# A nanobody against a KTSC domain, substitution by substitution

An arginine in a loop near the target's N-terminus meets the starting nanobody in three ways: through a salt bridge, a hydrogen bond and packing. The target is a KTSC domain-containing protein from Hyphomicrobiales, or possibly one domain of it. Every structure and binding verdict here comes from computation, not from experiment.

Target sequence: MSIPDRELETSPLGGAITRDGQTVTVHIYRFAYTEDEWTLEVVGIDRSHIVWDETFESDLDAYEAFERAVAKDGIRSLTEDAPAGH

Starting nanobody: QVQLVESGGGLVQPGGSLRLSCAASGFNFRSGIMNWVRQPPGKGLEWVSGILPGGSRSTYADSVEGRFTIIRDNDKKMVYLQMTSLKTEDTAVYYCAREEIGPGSGRSSGIEVEGQGTQVTVSS

Numbering runs sequentially along each chain, without an antibody scheme, and residues belong to the nanobody unless marked as the target's. That arginine, target Arg6, pairs with Glu99, hydrogen-bonds to Asn35 and rests against Trp47 and Thr59. Nearby, Leu52 of the second binding loop (CDR2) covers target strand residues Tyr29, Arg30 and Phe31. Each variant is made from, and compared with, the parent sequence, meaning the best design so far.

## The binding loops over the target's strands

The first variant combines Arg30Leu in CDR1 with Gly54Arg and Ser58Leu in CDR2. Arg30 and Gly54 graze target Val51, and Ser58 grazes target Phe31. Predicted binding is reduced. The variant cannot be placed reliably on the target, so no contact explains the loss, and the parent sequence stays.

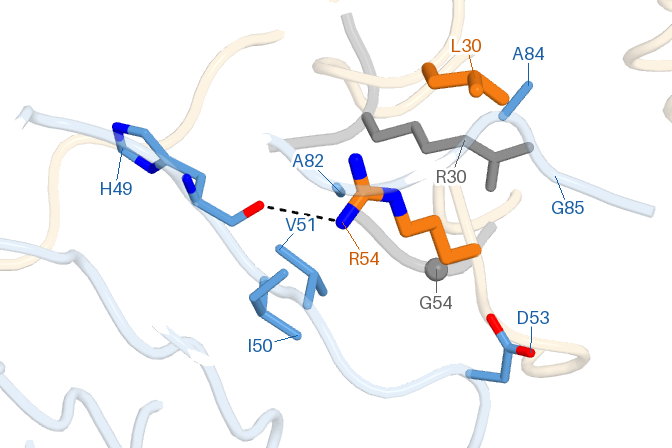
Gly54Arg and Arg30Leu near target His49, Val51 and Asp53, with old side chains gray, new ones orange and target residues blue. The close-ups each come from a single predicted structure, whose polar contacts are dashed; some don't hold up in repeat predictions, and the text doesn't count them.

Next come Ser56Gly in CDR2 and Ser108Phe in CDR3. Ser56 has no lasting partner, while Ser108 just reaches target Leu8. This variant is a better predicted binder, and both substitutions carry forward. Phe108 lies against target Leu8 and Tyr29, and hydrogen bonds appear from Ser31 to target His49 and from the Gly102 backbone to target His27. The ring plausibly buries a hydrophobic patch that serine leaves open, though Gly56 may share the credit.

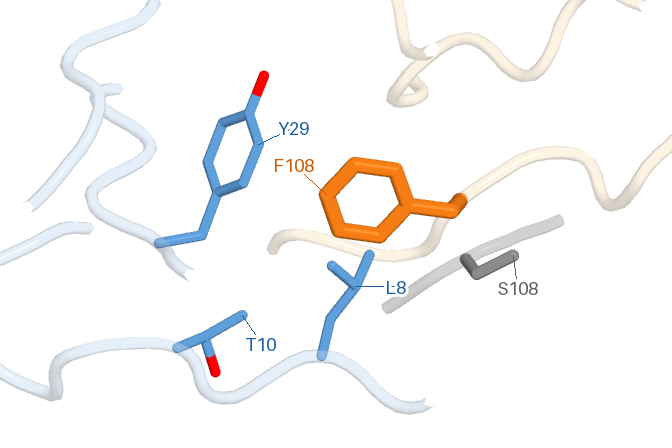
Ser108Phe beside target Leu8, Thr10 and Tyr29.

Ile33Val, Leu52Asn and Ile111Arg alter all three loops. Ile33 contacts target Leu8, Leu52 spans target Tyr29 to Phe31, and Ile111 brushes target Arg6. The variant comes out far behind in the prediction, with no dependable docking arrangement. Lost hydrophobic packing could be responsible, as could a positive charge beside target Arg6.

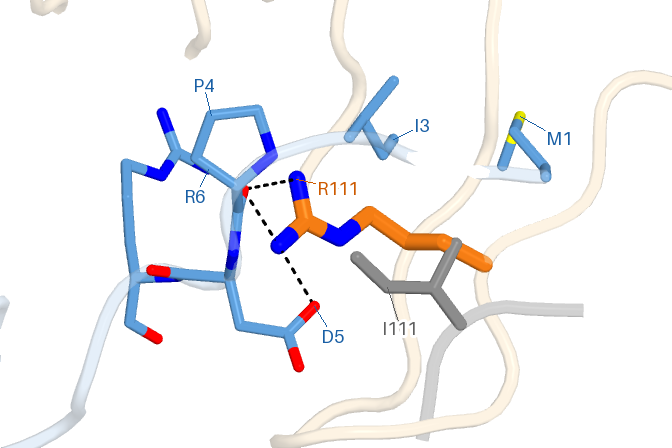
Ile111Arg near target Met1, Ile3 and Arg6.

Within CDR2, Pro53Leu replaces a proline resting on target Tyr29 and Val51, and Arg57Tyr an arginine lying against target Asp36. Predicted binding is essentially unchanged, and neither is kept. Leu53 makes no steady contact, but Tyr57 meets target Asp36, Glu37 and Thr55, and the nanobody's Arg30 settles onto target Val51. Gains and losses may cancel.

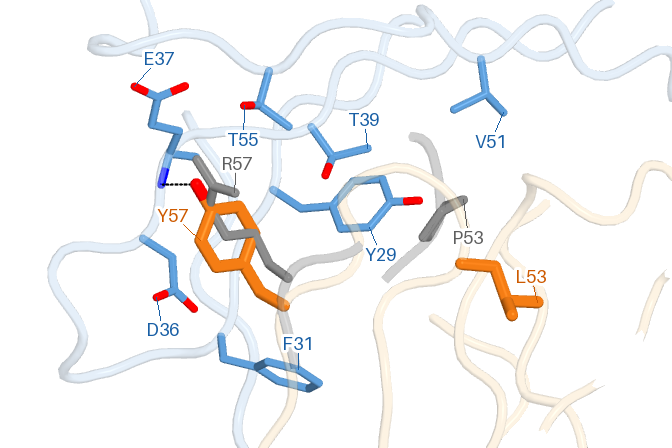
Arg57Tyr and Pro53Leu with target Tyr29, Asp36, Glu37, Val51 and Thr55.

CDR3 takes Gly102Asp, Gly106Leu and Phe108Leu together. The Gly102 backbone bonds to target His27, which Gly106 skims, and Phe108 covers target Leu8 and Tyr29. The prediction comes out about level, leaving the parent sequence in place. Asp102 loses the hydrogen bond, Leu106 reaches target Thr10 and His27, and Leu108 contacts target Arg6 and Leu8. Added packing at 106 may offset what is given up elsewhere.

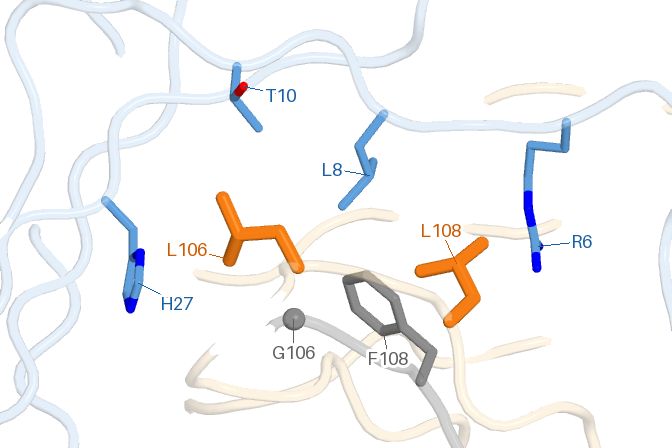
Phe108Leu and Gly106Leu with target Arg6, Leu8, Thr10 and His27, the old binder laid onto the new pose.

Leu52Ile, made alone, changes just the branching of the side chain on target Tyr29, Arg30 and Phe31. The result is a poorer predicted binder whose position on the target is uncertain. Both residues are hydrophobic and equal in size, so this spot probably selects for shape too.

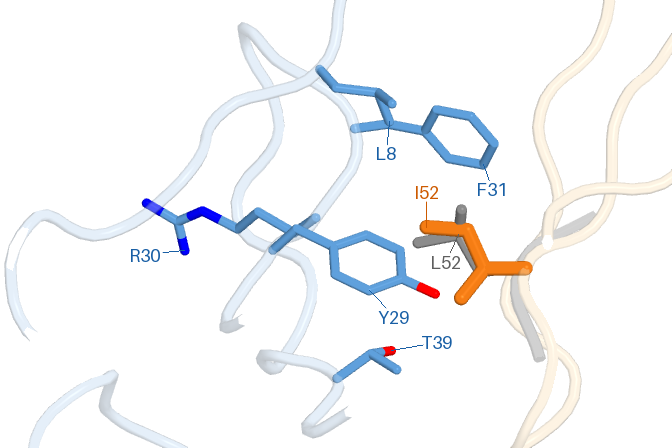
Leu52Ile facing target Tyr29, Arg30 and Phe31.

## The target's arginine and the flanks of CDR2

Pro53Ile replaces the proline on target Tyr29 and Val51, while Glu99Arg reverses the charge of the CDR3 residue paired with target Arg6. The variant falls behind in the prediction. The nanobody shifts, Ile53 has no stable partner, and Arg99 forms a salt bridge with target Asp5 and a hydrogen bond to the target Arg6 backbone. This new pairing apparently fails to repay the losses, which include CDR1 hydrogen bonds to target His49.

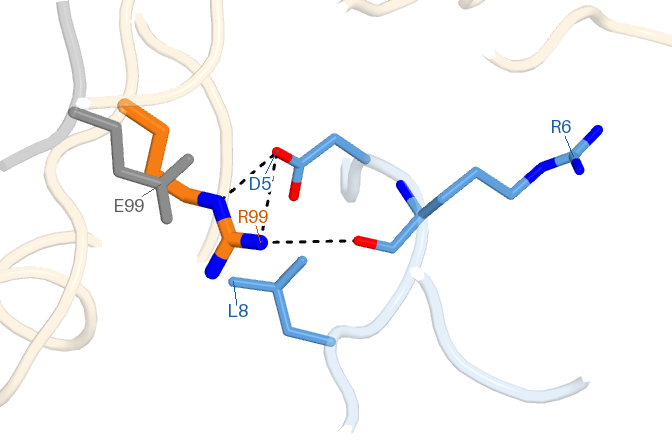
Glu99Arg beside target Asp5, Arg6 and Leu8.

Another variant joins Pro53Ser, Ser58Lys and Phe108Leu. Beforehand, Pro53 sits on target Tyr29 and Val51, Ser58 skims target Phe31, and Phe108 covers target Leu8 and Tyr29. Predicted binding is reduced. Ser53 hydrogen-bonds to target Tyr29 and Glu41, Lys58 stays peripheral, Leu108 meets target Arg6 and Leu8, and Gly102 loses its bond to target His27. New hydrogen bonds must displace water, so they may be worth less than the packing they replace.

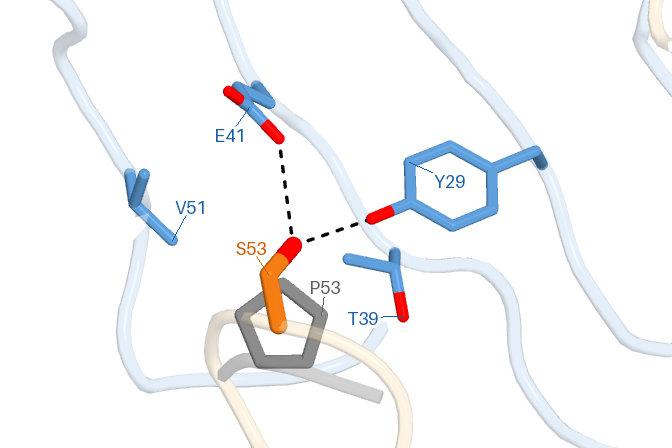
Pro53Ser among target Tyr29, Thr39, Glu41 and Val51.

Ser58Thr adds a methyl group to a residue in slight contact with target Phe31. It comes out ahead in the prediction and enters the parent sequence. Thr58 itself touches no more than serine does, but Gly55 gains a backbone-to-backbone bond with target Asp53 as Asn28 loses its bond to target His49. The benefit may be indirect, with threonine favoring an extended backbone at the edge of CDR2.

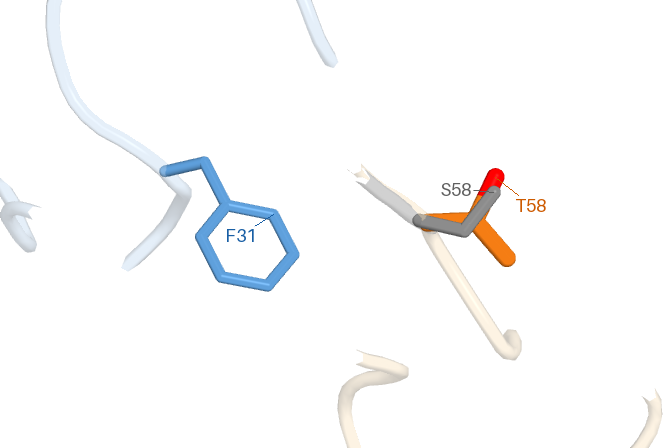
Ser58Thr next to target Phe31.

## CDR1 and the target's acidic loop

Ser31Ile and Arg57His are tried together. Ser31 lies against target His49, while Arg57 runs along target Asp36 and Glu37, forming a salt bridge with the latter. This is a much poorer predicted binder, and no trustworthy complex emerges. Crowding at 31 or an uncompensated loss of the salt bridge could contribute, but the two cannot be separated.

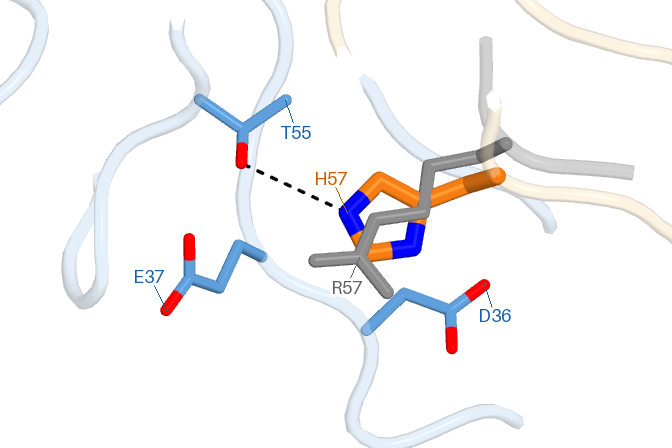
Arg57His near target Asp36, Glu37 and Thr55.

The same loops receive Asn28Asp, Arg30His and Arg57Ser. Asn28 lightly touches target His49 and Asp81, Arg30 grazes target Val51 and Asp53, and Arg57 pairs with target Glu37. Predicted binding is improved, and all three are retained. In a shifted pose, Ser57 hydrogen-bonds to target Asp36 and the target Phe31 backbone while nestling against target Arg30. His30 bonds to target Asp53 and the target Val51 backbone, and Asp28 has no regular contact. Shorter polar side chains may allow a closer fit than the two arginines do.

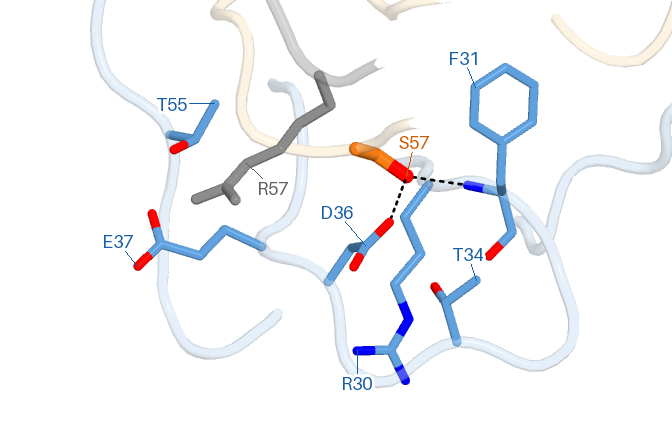
Arg57Ser with target Arg30, Phe31, Asp36 and Glu37.

## CDR3 and its neighbors on the strand surface

In this parent sequence, Phe108 contacts target Arg6, Leu8 and Phe31, and Phe108Leu is now made alone. It comes out behind in the prediction. Leucine keeps target Arg6 and Leu8 but misses target Phe31, suggesting that the ring's reach or aromatic packing matters. Its earlier appearance in a level variant may reflect compensation by its companions.

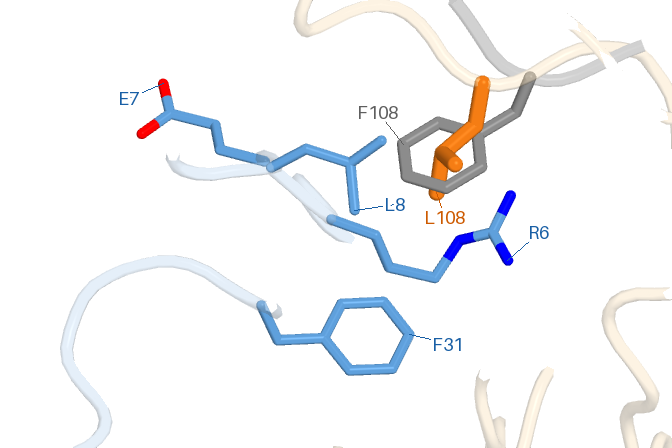
Phe108Leu against target Arg6, Leu8 and Phe31.

His30Tyr replaces the histidine bonded to target Val51 and Asp53, and Phe108Glu the ring on target Arg6, Leu8 and Phe31. The pair makes a poorer predicted binder. Tyr30 only brushes target Val51, Glu108 finds no steady partner, and Ile101 leaves target Tyr29. Tyrosine probably cannot copy histidine's bonding geometry, and a carboxylate seems ill suited to a largely hydrophobic patch, even with an arginine nearby.

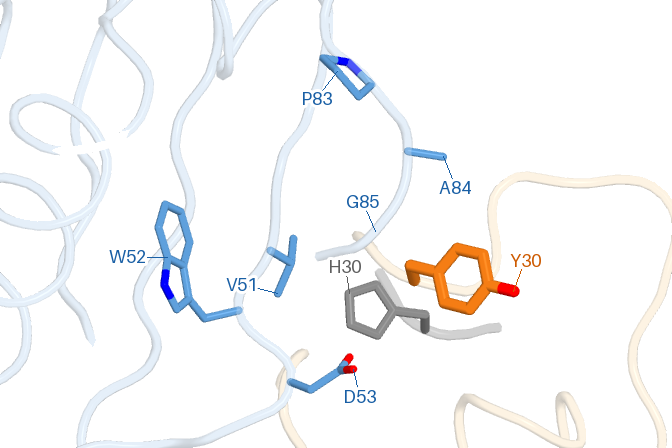
His30Tyr near target Val51, Trp52 and Asp53.

Gly32Tyr, Pro53Phe and Gly106Leu add bulk to each loop. Gly32 has no consistent contact, the Pro53 backbone bonds to target Thr39, and Gly106 skims target Leu8. Predicted binding is sharply reduced. Phe53 meets target Tyr29, but the nanobody moves, parting His30 from target Val51 and Leu52 from target Leu8. Tyr32 and Leu106 gain no contacts. A large ring at 53 may wedge the surfaces apart, though it is not tested alone.

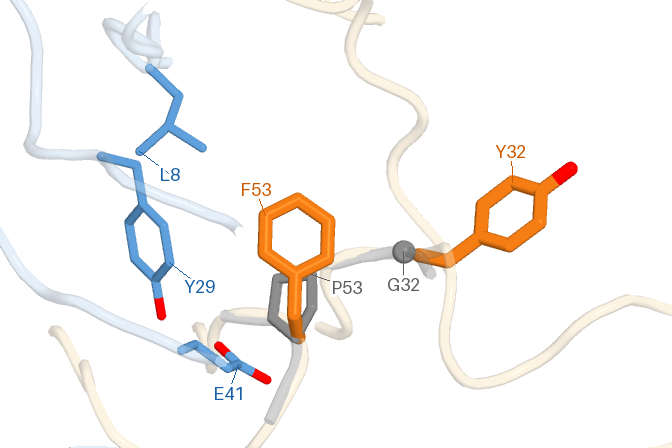
Pro53Phe and Gly32Tyr with target Leu8, Tyr29 and Glu41, the old binder laid onto the new pose.

Gly32Tyr is next paired with Gly102Asp, and neither glycine has a steady hold on the target. The variant is a better predicted binder and becomes the parent sequence. Neither new residue engages the target consistently, yet Pro103 now rests on target His27, Tyr29 and Glu41, while His30 loses its bond to the target Val51 backbone. The pair may reshape CDR3. Since Tyr32 is accommodated here, it is a less likely cause of the preceding loss.

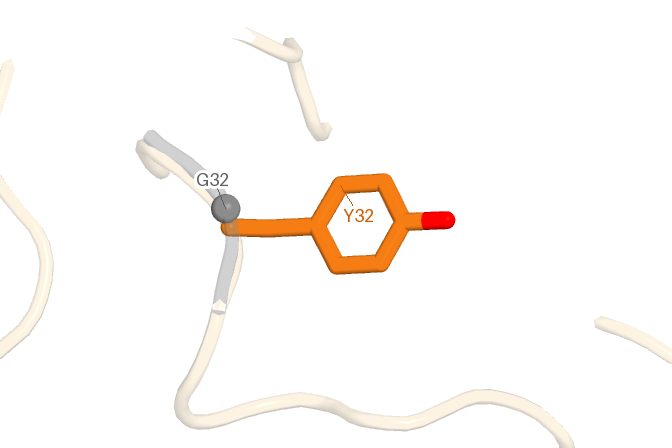
Gly32Tyr, with no target residue close enough to be drawn.

## CDR2 between the strands and the acidic loop

Ser57Arg restores the starting residue where serine bonds to target Asp36 and the target Phe31 backbone. The prediction puts it far behind. Arg57 makes a salt bridge with target Asp36, but serine's bond to the target backbone disappears, as do backbone bonds from Pro53 to target Thr39 and from Gly56 to target Glu37. This isolates the value of serine in the current setting, where its small size probably lets CDR2 lie close.

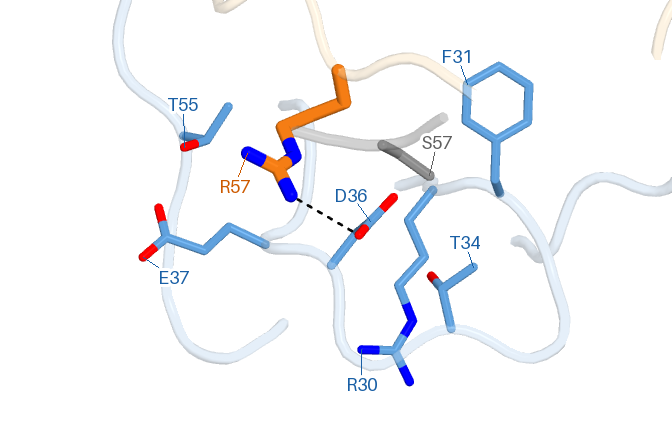
Ser57Arg with target Phe31, Asp36, Glu37 and Thr55.

At the base of CDR2, Gly50Tyr replaces a glycine that scarcely reaches target Phe31. Predicted binding is greatly reduced. Tyr50 contacts target Arg6 and Phe31 and hydrogen-bonds to target Asp36, but the pose changes and Leu52 loses target Leu8 and Tyr29. The ring seems to win its contacts by displacing more useful ones.

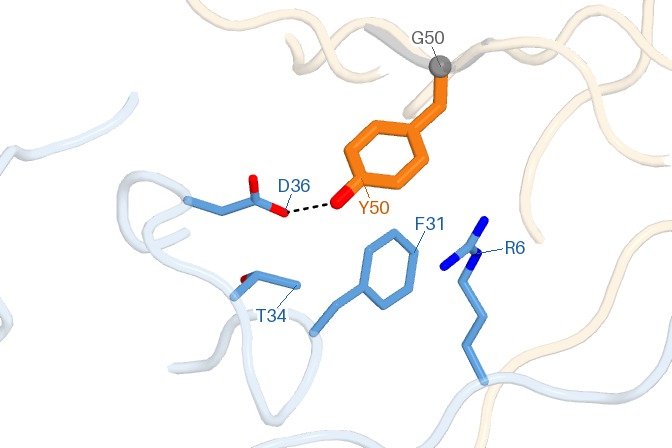
Gly50Tyr with target Arg6, Phe31 and Asp36, the old binder laid onto the new pose.

Leu52Asp changes the residue now lying across target Leu8, Tyr29, Arg30 and Phe31. The variant is a far poorer predicted binder, with no reliable placement. Burying a charge on this mostly nonpolar surface is probably costly, in keeping with the earlier variant containing Asn52.

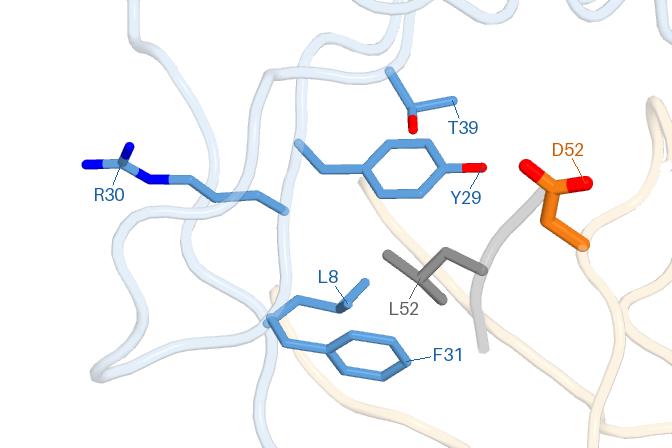
Leu52Asp facing target Leu8, Tyr29, Arg30 and Phe31.

Ser57Lys comes with Gly104Leu and Ile111Val in CDR3. Ser57 bonds to target Phe31 and Asp36, Gly104 grazes target His27, and Ile111 contacts target Met1 and Ile3. The combination comes out far behind in the prediction. Lys57 lies against target Asp36 without serine's bonds, Leu104 has no lasting contact, and Val111 keeps only target Ile3. As the nanobody shifts, Leu52 loses target Leu8 and Arg30. The resemblance to Ser57Arg points to lysine's length, although the other substitutions may contribute.

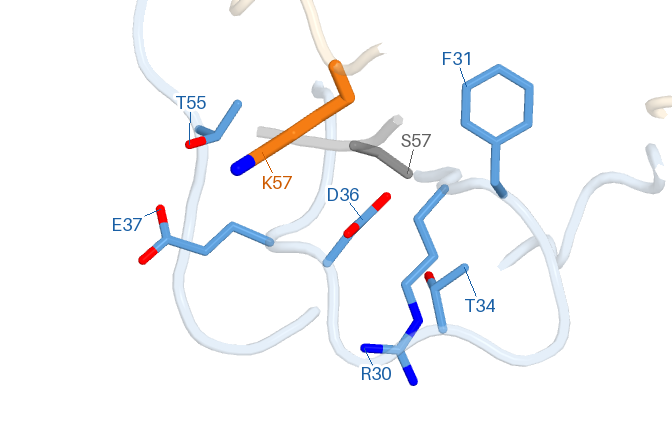
Ser57Lys with target Arg30, Phe31, Asp36 and Glu37.

## The whole interface

The best design carries Asn28Asp, Arg30His, Gly32Tyr, Ser56Gly, Arg57Ser, Ser58Thr, Gly102Asp and Ser108Phe. It is a far better predicted binder than the starting nanobody, and its interface is modelled with confidence.

Final nanobody: QVQLVESGGGLVQPGGSLRLSCAASGFDFHSYIMNWVRQPPGKGLEWVSGILPGGGSTTYADSVEGRFTIIRDNDKKMVYLQMTSLKTEDTAVYYCAREEIDPGSGRFSGIEVEGQGTQVTVSS

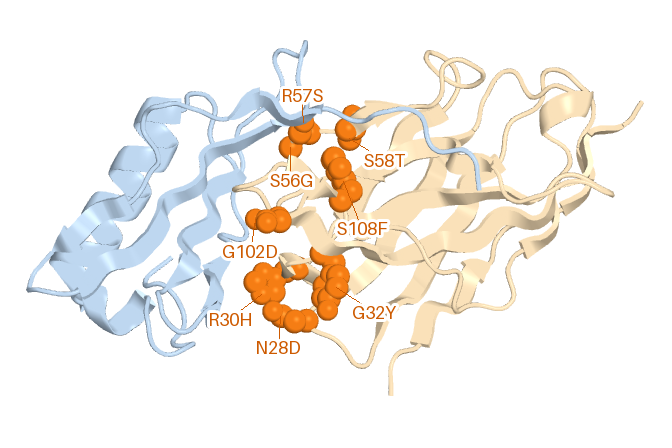
The final complex, with the target pale blue, the binder pale orange and side chains that differ from the start as orange spheres.

The predictions favor a well-fitted hydrophobic center: leucine at 52 over target Leu8 and Tyr29 to Phe31, and phenylalanine at 108 against target Arg6, Leu8 and Phe31. Ile101 and Pro103 extend that cover, while Val37, Leu45, Trp47 and Ile111 hold the target's N-terminal segment. Acidic Glu99 complements target Arg6, though its contribution is never isolated.

Around this center, they favor compact hydrogen-bonding residues: serine at 57 for target Asp36 and, less certainly, histidine at 30 for target Asp53. CDR2 lies close enough for the backbones of Pro53, Gly56 and Thr58 to bond to target Thr39, Glu37 and Asp36, respectively.

They disfavor a polar or differently branched residue at 52, a smaller or acidic one at 108, a bulky ring at 50 and possibly 53, and a long basic side chain at 57 once the close fit has formed. In these models, a new contact is seldom worth moving CDR2 from its seat.